# An antibody Fv against a DUF3168 protein, one substitution at a time

The target was a DUF3168 domain-containing protein from Hyphomicrobiales: MIAALELQAAVVAHLLADADLAALVGDRIHDSAPRAAAFPSVTFGETGQADWSSDNEAGGEVRLSLHVWSRGVGKREAWTVIGHLMRLLHDAPLSLEAHALVLLRVTFAEVRLDPDGLTEHGVVRVAALVED

The starting binder was an antibody Fv: VH: QVQLVQSGAEVKKPGASVKVSCKAFGYTFTDYIMHWVRQAPGQGLEWVGWIYPILGVTNYAQKFQGRVTMTRDTSISTAYMELSRLRSDDTAVYYCARRASKGKQLAIWGQGTMVTVSS VL: DIQMTQSPSSVSASVGDRVTIACRASESVRKHLNWYQQRPGKAPQLLIYAADNLESGVPSRFSGSGSGTDFTLTINSLQPEDFATYYCQQSKDGPLTFGGGTKLEIK

Predicted complex (target, then binder):
Amino acid sequence: MIAALELQAAVVAHLLADADLAALVGDRIHDSAPRAAAFPSVTFGETGQADWSSDNEAGGEVRLSLHVWSRGVGKREAWTVIGHLMRLLHDAPLSLEAHALVLLRVTFAEVRLDPDGLTEHGVVRVAALVED
Amino acid sequence: QVQLVQSGAEVKKPGASVKVSCKAFGYTFTDYIMHWVRQAPGQGLEWVGWIYPILGVTNYAQKFQGRVTMTRDTSISTAYMELSRLRSDDTAVYYCARRASKGKQLAIWGQGTMVTVSS
Amino acid sequence: DIQMTQSPSSVSASVGDRVTIACRASESVRKHLNWYQQRPGKAPQLLIYAADNLESGVPSRFSGSGSGTDFTLTINSLQPEDFATYYCQQSKDGPLTFGGGTKLEIK
Repeated sequence: MIAALELQAAVVAHLLADADLAALVGDRIHDSAPRAAAFPSVTFGETGQADWSSDNEAGGEVRLSLHVWSRGVGKREAWTVIGHLMRLLHDAPLSLEAHALVLLRVTFAEVRLDPDGLTEHGVVRVAALVED
Repeated sequence: QVQLVQSGAEVKKPGASVKVSCKAFGYTFTDYIMHWVRQAPGQGLEWVGWIYPILGVTNYAQKFQGRVTMTRDTSISTAYMELSRLRSDDTAVYYCARRASKGKQLAIWGQGTMVTVSS
Repeated sequence: DIQMTQSPSSVSASVGDRVTIACRASESVRKHLNWYQQRPGKAPQLLIYAADNLESGVPSRFSGSGSGTDFTLTINSLQPEDFATYYCQQSKDGPLTFGGGTKLEIK
């Protein structure tokens, strides 16, 4: 639990600091699905939070998912945002306060058109190994 | 209309703390990073740090680590910057500033709060 | 940290003049360079972002150019309200850093 929250906070700060990602999404990195019609944006998956809290008694493996929401022309915008997320997160040397980050890896990425026919939905999955 | 309104001027003695407020109007406060920037009399601009109000995540300039605390109260759309163990060289105008909707440039600025530290 | 150096530190000019202010970064910031105007006693105001884009409401006599490490702010046909201090600021990496400022004074 604590490791997962600390990791998410470090990830958010790391993402918000990047100029190229900010040029696309600004500060639109939220902890839930988009609440406003501002695109593109990034949200943390609520399912990812529930999934990674169960086995981390003192650290261990944490899994996060990030969702990209895009209404650009085709899939280019969503894949461009994903490209920045992958660059920023794969092997990122994030500093945690109470834990040591051993490994951070992007494990999956895809873009699919949502059933609404308007929104391109990107998913990026990240796995971390965290020690006390 | 988008606006940032800061608390009034403060006079403090060395060793004290000061807490400056910045109230946001005309936009969804929790959706934007709030920066703090200071300017000593006759000098340039110095970045202090930022807070992301929705999550409470902060990032401070190394110079201020351990002395600055940035907080917010989302119910009243207000950001705060507290600086402790004040020194005479902390005398400055302190600005809050919001990032633009895209990019990291500082598009909206508060009017500034003069903090004077004198013995 | 990326250090920003402005030159000149001050300029004396007359209404109608053309003024050019330089800004140099200690390493490439690509196009992530912004310009602010600060009138005496006022907060800074965003003038130009991403090296060469005018912020909404900024007069067209202002222009920015450059990429990488070397940037220029140009003011064509100075107006009385343009006498102020100008700051460059990189927003690419690390803590946001500002140039030392260029004070533009009436001659």

The site combined a largely helical stretch of the target, from Q8 to V25, with the loop that follows it. The helical part offered nonpolar side chains such as V12, A13 and L16, while the loop presented the more polar D27, R28, H30 and D31. VH covered most of this surface, and VL met the short turn containing D20.

Binder residues are always marked VH or VL here, and unmarked residues belong to the target. Numbering runs sequentially along each chain, without an antibody numbering scheme. All structures and outcomes below were predicted by a model, and none was measured in an experiment. Each candidate was made from, and compared with, the best design up to that point, called the reference.

## CDR1 and CDR2 of VH

The first candidate carried VH I54Y, at a CDR2 position where isoleucine had no lasting contact with the target. According to the prediction, it bound better than the starting design, and it became the reference. The tyrosine lay against H30 and D31, which suggests that it reached a part of the loop that the shorter isoleucine had left unused.

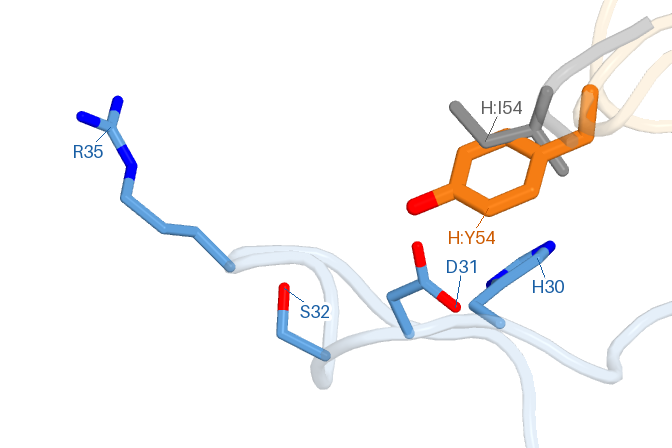
VH I54Y, with the old side chain in gray, the new one in orange, and target H30, D31, S32 and R35 in blue. In every panel, a dashed line is a polar contact in that particular model; the text follows the consensus of the predictions, so the two can differ.

Next came VH I33P in CDR1. This isoleucine rested against L16 and D27, and its backbone formed a hydrogen bond with D27. By the model's reckoning, the variant was a far weaker binder than the reference, and it could not be placed reliably on the target. Proline lacks a backbone NH and restricts the shape of the chain, so it may have disrupted both the hydrogen bond and the packing.

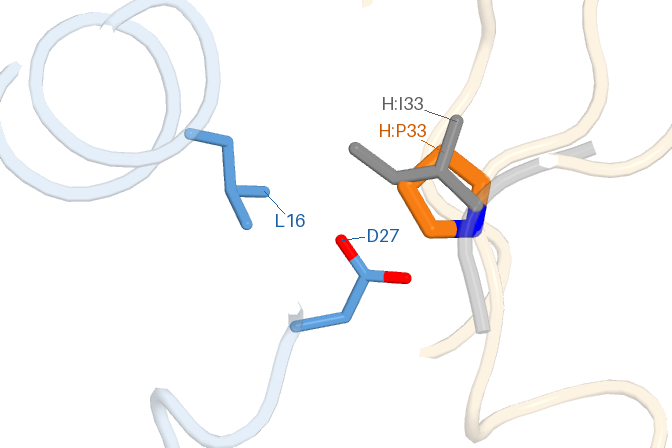
VH I33P beside target L16 and D27.

VH Y52W replaced a CDR2 tyrosine that touched V12 and L16 and hydrogen-bonded to the backbone of D27 and I29. Scored against the target, it showed essentially no change in predicted affinity, so the tyrosine stayed. Tryptophan packed against V12, L16 and I29 without those hydrogen bonds, and VH L55 lost its contact with V12. The larger ring perhaps made up for what was lost.

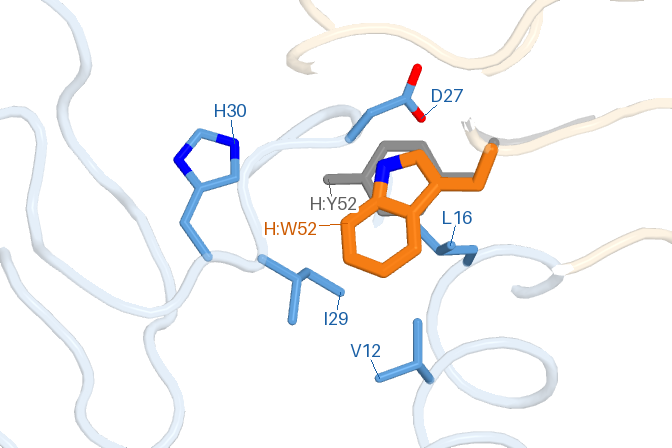
VH Y52W among target V12, L16, D27, I29 and H30.

## CDR3 of VL and target A19

VL S91W changed a serine that only grazed A19. The prediction had this candidate binding far worse than the reference, and no dependable structure of the complex emerged. The serine's faint contact did not explain so large a loss, although there may simply have been no room for tryptophan.

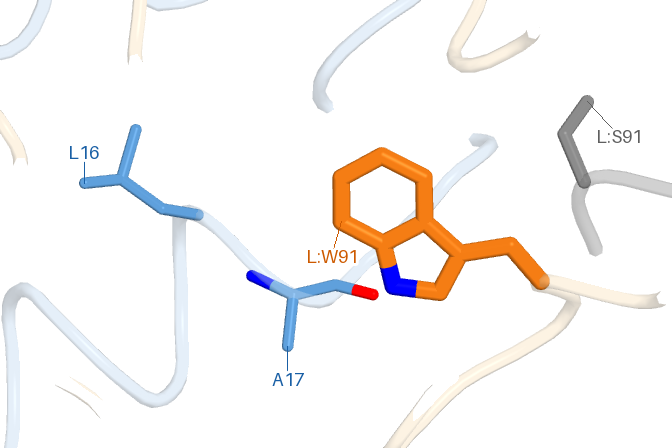
VL S91W with target L16 and A17.

One position along, VL K92Y replaced a lysine that also just brushed A19. The model rated it about as good a binder as the reference, and it was not carried forward. The tyrosine likewise hardly met A19, so this position probably contributed little. Hydrogen bonds appeared elsewhere, from VH D31 to target H30 and from VH Y54 to the backbone of target D31, without evident benefit.

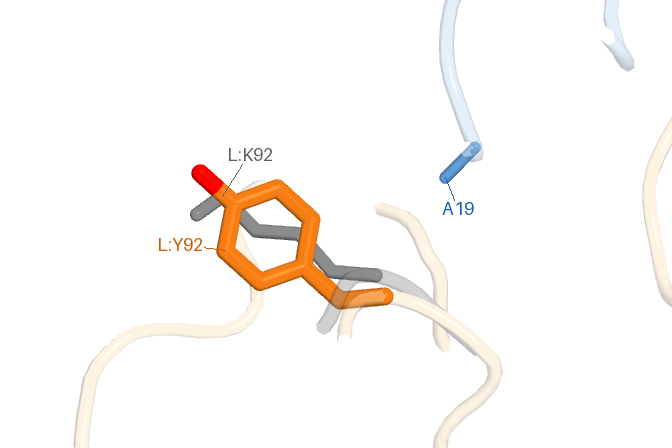
VL K92Y near target A19.

## The polar patches around target H30 and D20

VH Y54Q exchanged the tyrosine lying against H30 and D31 for glutamine. Computed affinity was about the same, and the reference kept its tyrosine. Glutamine still packed against H30, and it hydrogen-bonded to both H30 and the backbone of D31. VH Y52 also gained a hydrogen bond to H30. Polar contacts could apparently stand in for an aromatic ring here.

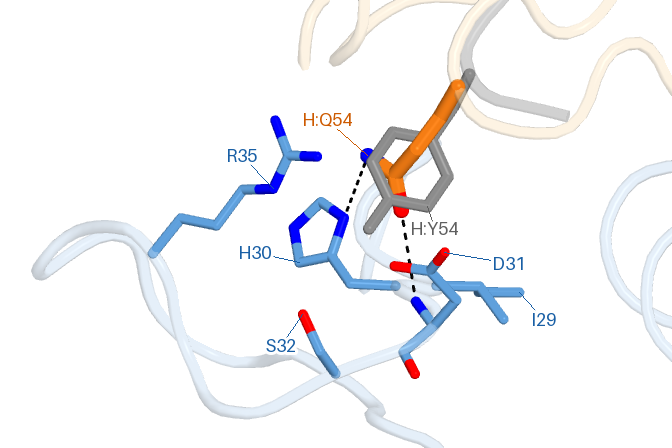
VH Y54Q facing target I29, H30, D31, S32 and R35.

VH Y54H put a smaller ring in place of the same tyrosine over H30 and D31. This variant was predicted to bind much as the reference did, so the tyrosine again remained. Histidine touched H30 and formed hydrogen bonds to the side chain and backbone of D31. Tyrosine, glutamine and histidine all engaged this part of the loop, whereas isoleucine had not, so making that contact seemed to matter more than how it was made.

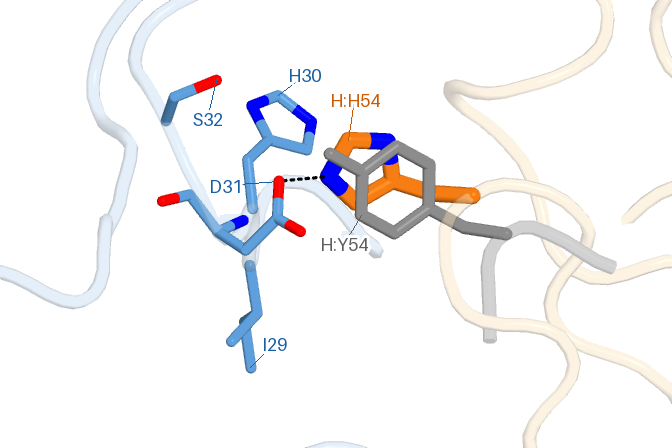
VH Y54H alongside target I29, H30, D31 and S32.

In VL CDR1, the substitution VL R30S replaced an arginine that formed a salt bridge with D20. In the model's estimate, the candidate was as good a binder as the reference, which was left unchanged. Serine made no persistent target contact, while a salt bridge appeared between VH D31 and target R35. That may have compensated, or the original bridge may have been worth little, as is common for charge pairs exposed to water.

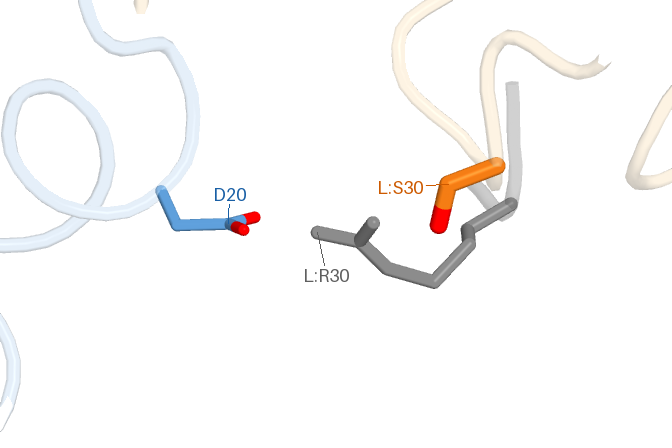
VL R30S opposite target D20.

## The VH loops along the target's helical stretch

VH R99K altered a CDR3 arginine that hydrogen-bonded to the backbone of L16 and formed a salt bridge with D27. The result was a large loss in predicted affinity, with no trustworthy placement on the target. Keeping the positive charge was evidently not enough. Lysine may have fitted poorly between these partners, but there were no reliable contacts to confirm it.

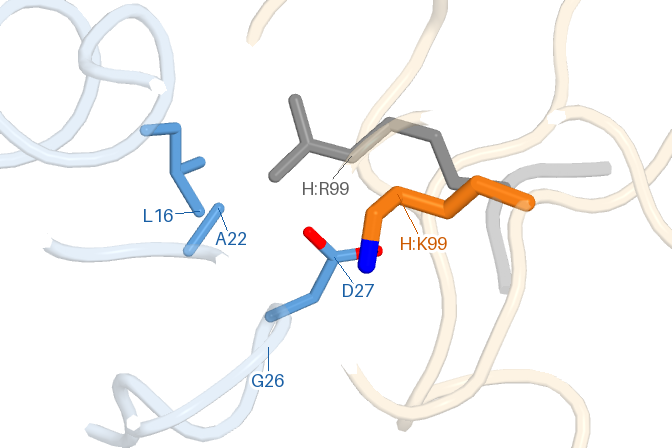
VH R99K with target L16, A22, G26 and D27.

In the same loop, VH K104F replaced a lysine that lay across A17, A19 and A22 and hydrogen-bonded to the backbone of A17. According to the prediction, this variant bound far worse than the reference, and its binding geometry was uncertain. Lysine can lay a flexible hydrocarbon chain over alanines while donating a hydrogen bond from its tip. A rigid phenyl ring probably could not do the same job.

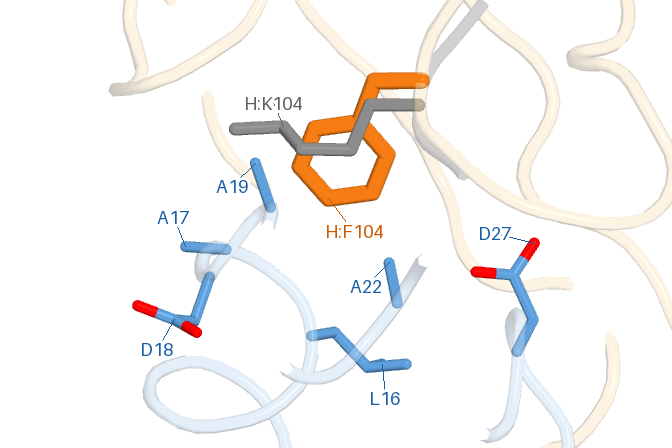
VH K104F by target L16, A17, D18, A19, A22 and D27.

Back in CDR2, VH L55N changed a leucine that rested on V12. The model judged it a much weaker binder than the reference and did not settle on a bound arrangement. Asparagine is close to leucine in size but polar, which likely made it a poor partner for the nonpolar valine.

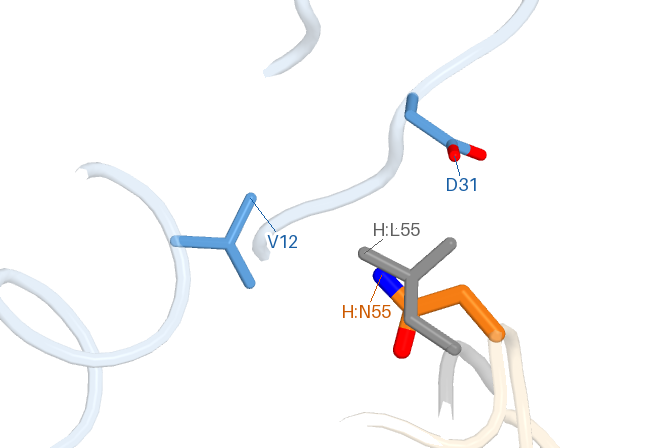
VH L55N next to target V12 and D31.

VH L55F changed that same leucine on V12 to phenylalanine. Scored against the target, it gave a large gain in predicted affinity and became the reference, with VH I54Y retained. The ring kept the V12 contact and also reached H30, D31 and F44, a residue in a strand. Contact with V12 passed from VH Y52 to VH V57, and VH Y52 gained a hydrogen bond to H30. Taken with the asparagine result, this suggested a hydrophobic space that leucine had only partly filled.

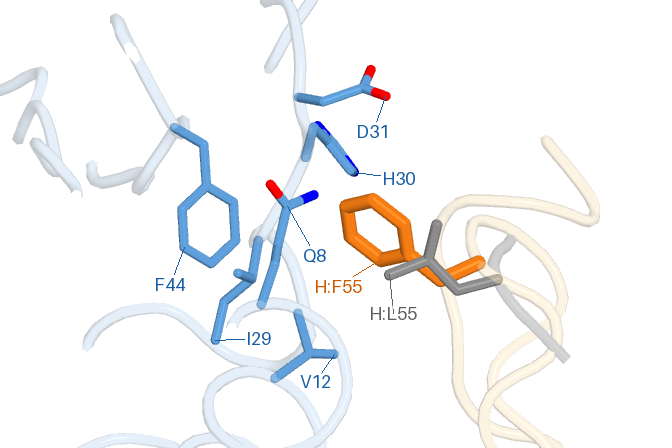
VH L55F amid target Q8, V12, I29, H30, D31 and F44.

## CDR1 of VL and CDR3 of VH

VL H32Y replaced a histidine that touched A19 and hydrogen-bonded to D20. The candidate was predicted to bind better than the reference and took its place. Tyrosine preserved both interactions and also packed against D20. The likely advantage was a larger ring that covered more of the turn while still offering the aspartate a hydrogen bond donor.

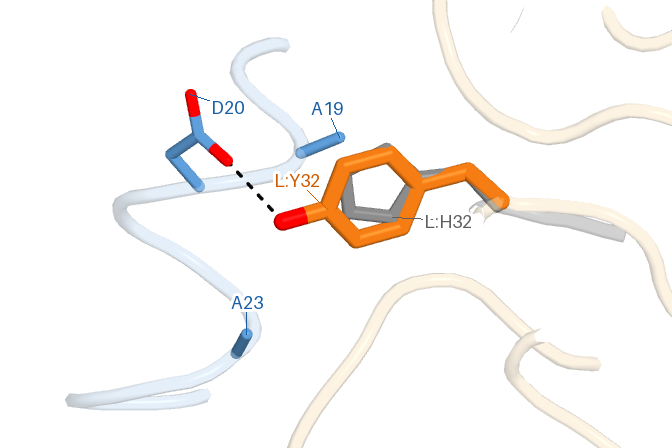
VL H32Y beside target A19, D20 and A23.

VH R99T shortened the arginine that linked the backbone of L16 with the charge on D27. By the model's reckoning, this was about as good a binder as the reference, and arginine was kept. Threonine hydrogen-bonded to D27, without the salt bridge or the bond to L16. Meanwhile, VH Y54 gained a hydrogen bond to S32, and VH K104 stopped packing against A17.

A positive charge therefore seemed dispensable in this background. The contacts did not explain why threonine was tolerated when lysine was not. The reference had acquired VH L55F and VL H32Y in between, which may have cushioned the change.

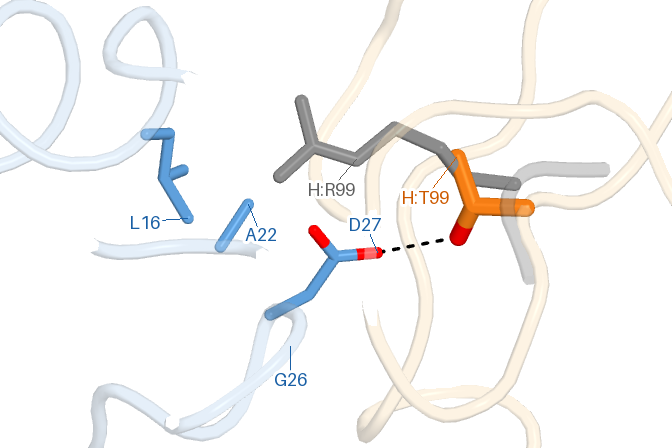
VH R99T with target L16, A22, G26 and D27.

VH S101E changed a CDR3 serine whose backbone hydrogen-bonded to R28. Modelled affinity was essentially unchanged, and the substitution was not adopted. Glutamate kept that bond but formed no salt bridge with R28. Because the contact ran through the main chain, the side chain probably mattered little.

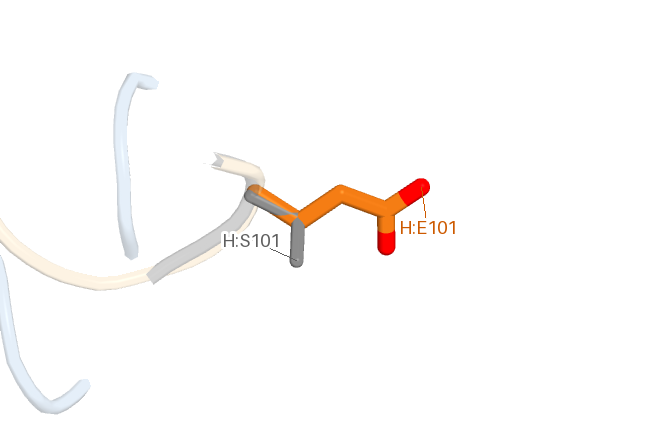
VH S101E, with no target residue close enough to be drawn.

## The interface as a whole

The best design overall combined VH I54Y, VH L55F and VL H32Y. It was predicted to bind far better than the start, with a confidently modelled interface.

Its sequence was: VH: QVQLVQSGAEVKKPGASVKVSCKAFGYTFTDYIMHWVRQAPGQGLEWVGWIYPYFGVTNYAQKFQGRVTMTRDTSISTAYMELSRLRSDDTAVYYCARRASKGKQLAIWGQGTMVTVSS VL: DIQMTQSPSSVSASVGDRVTIACRASESVRKYLNWYQQRPGKAPQLLIYAADNLESGVPSRFSGSGSGTDFTLTINSLQPEDFATYYCQQSKDGPLTFGGGTKLEIK

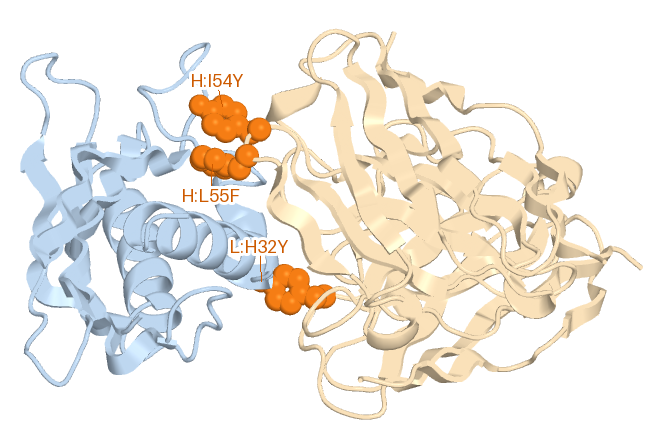
The final complex, with the target in pale blue, the binder in pale orange and the side chains that differ from the start as orange spheres.

The predictions favored a binder that covered the target's nonpolar helix face and extended onto the polar residues beside it. VH I33, VH W50, VH Y52 and VH V57 together packed along A9, V12, A13 and L16, with tryptophan an acceptable alternative at VH 52. VH 55 did best with a large hydrophobic ring reaching V12 and F44. VH 54 called for a side chain that engaged H30 and D31, whether tyrosine, glutamine or histidine. At VL 32, tyrosine was preferred to histidine over A19 and D20, and at VH 104 lysine suited the alanine patch. VH 99 met D27 with either arginine or, in the final background, threonine.

The model was indifferent to the substitutions tried at VL 30, VL 92 and VH 101. It favored avoiding proline at VH 33, a small polar residue such as asparagine at VH 55, lysine at VH 99, and bulky aromatic rings at VH 104 and VL 91.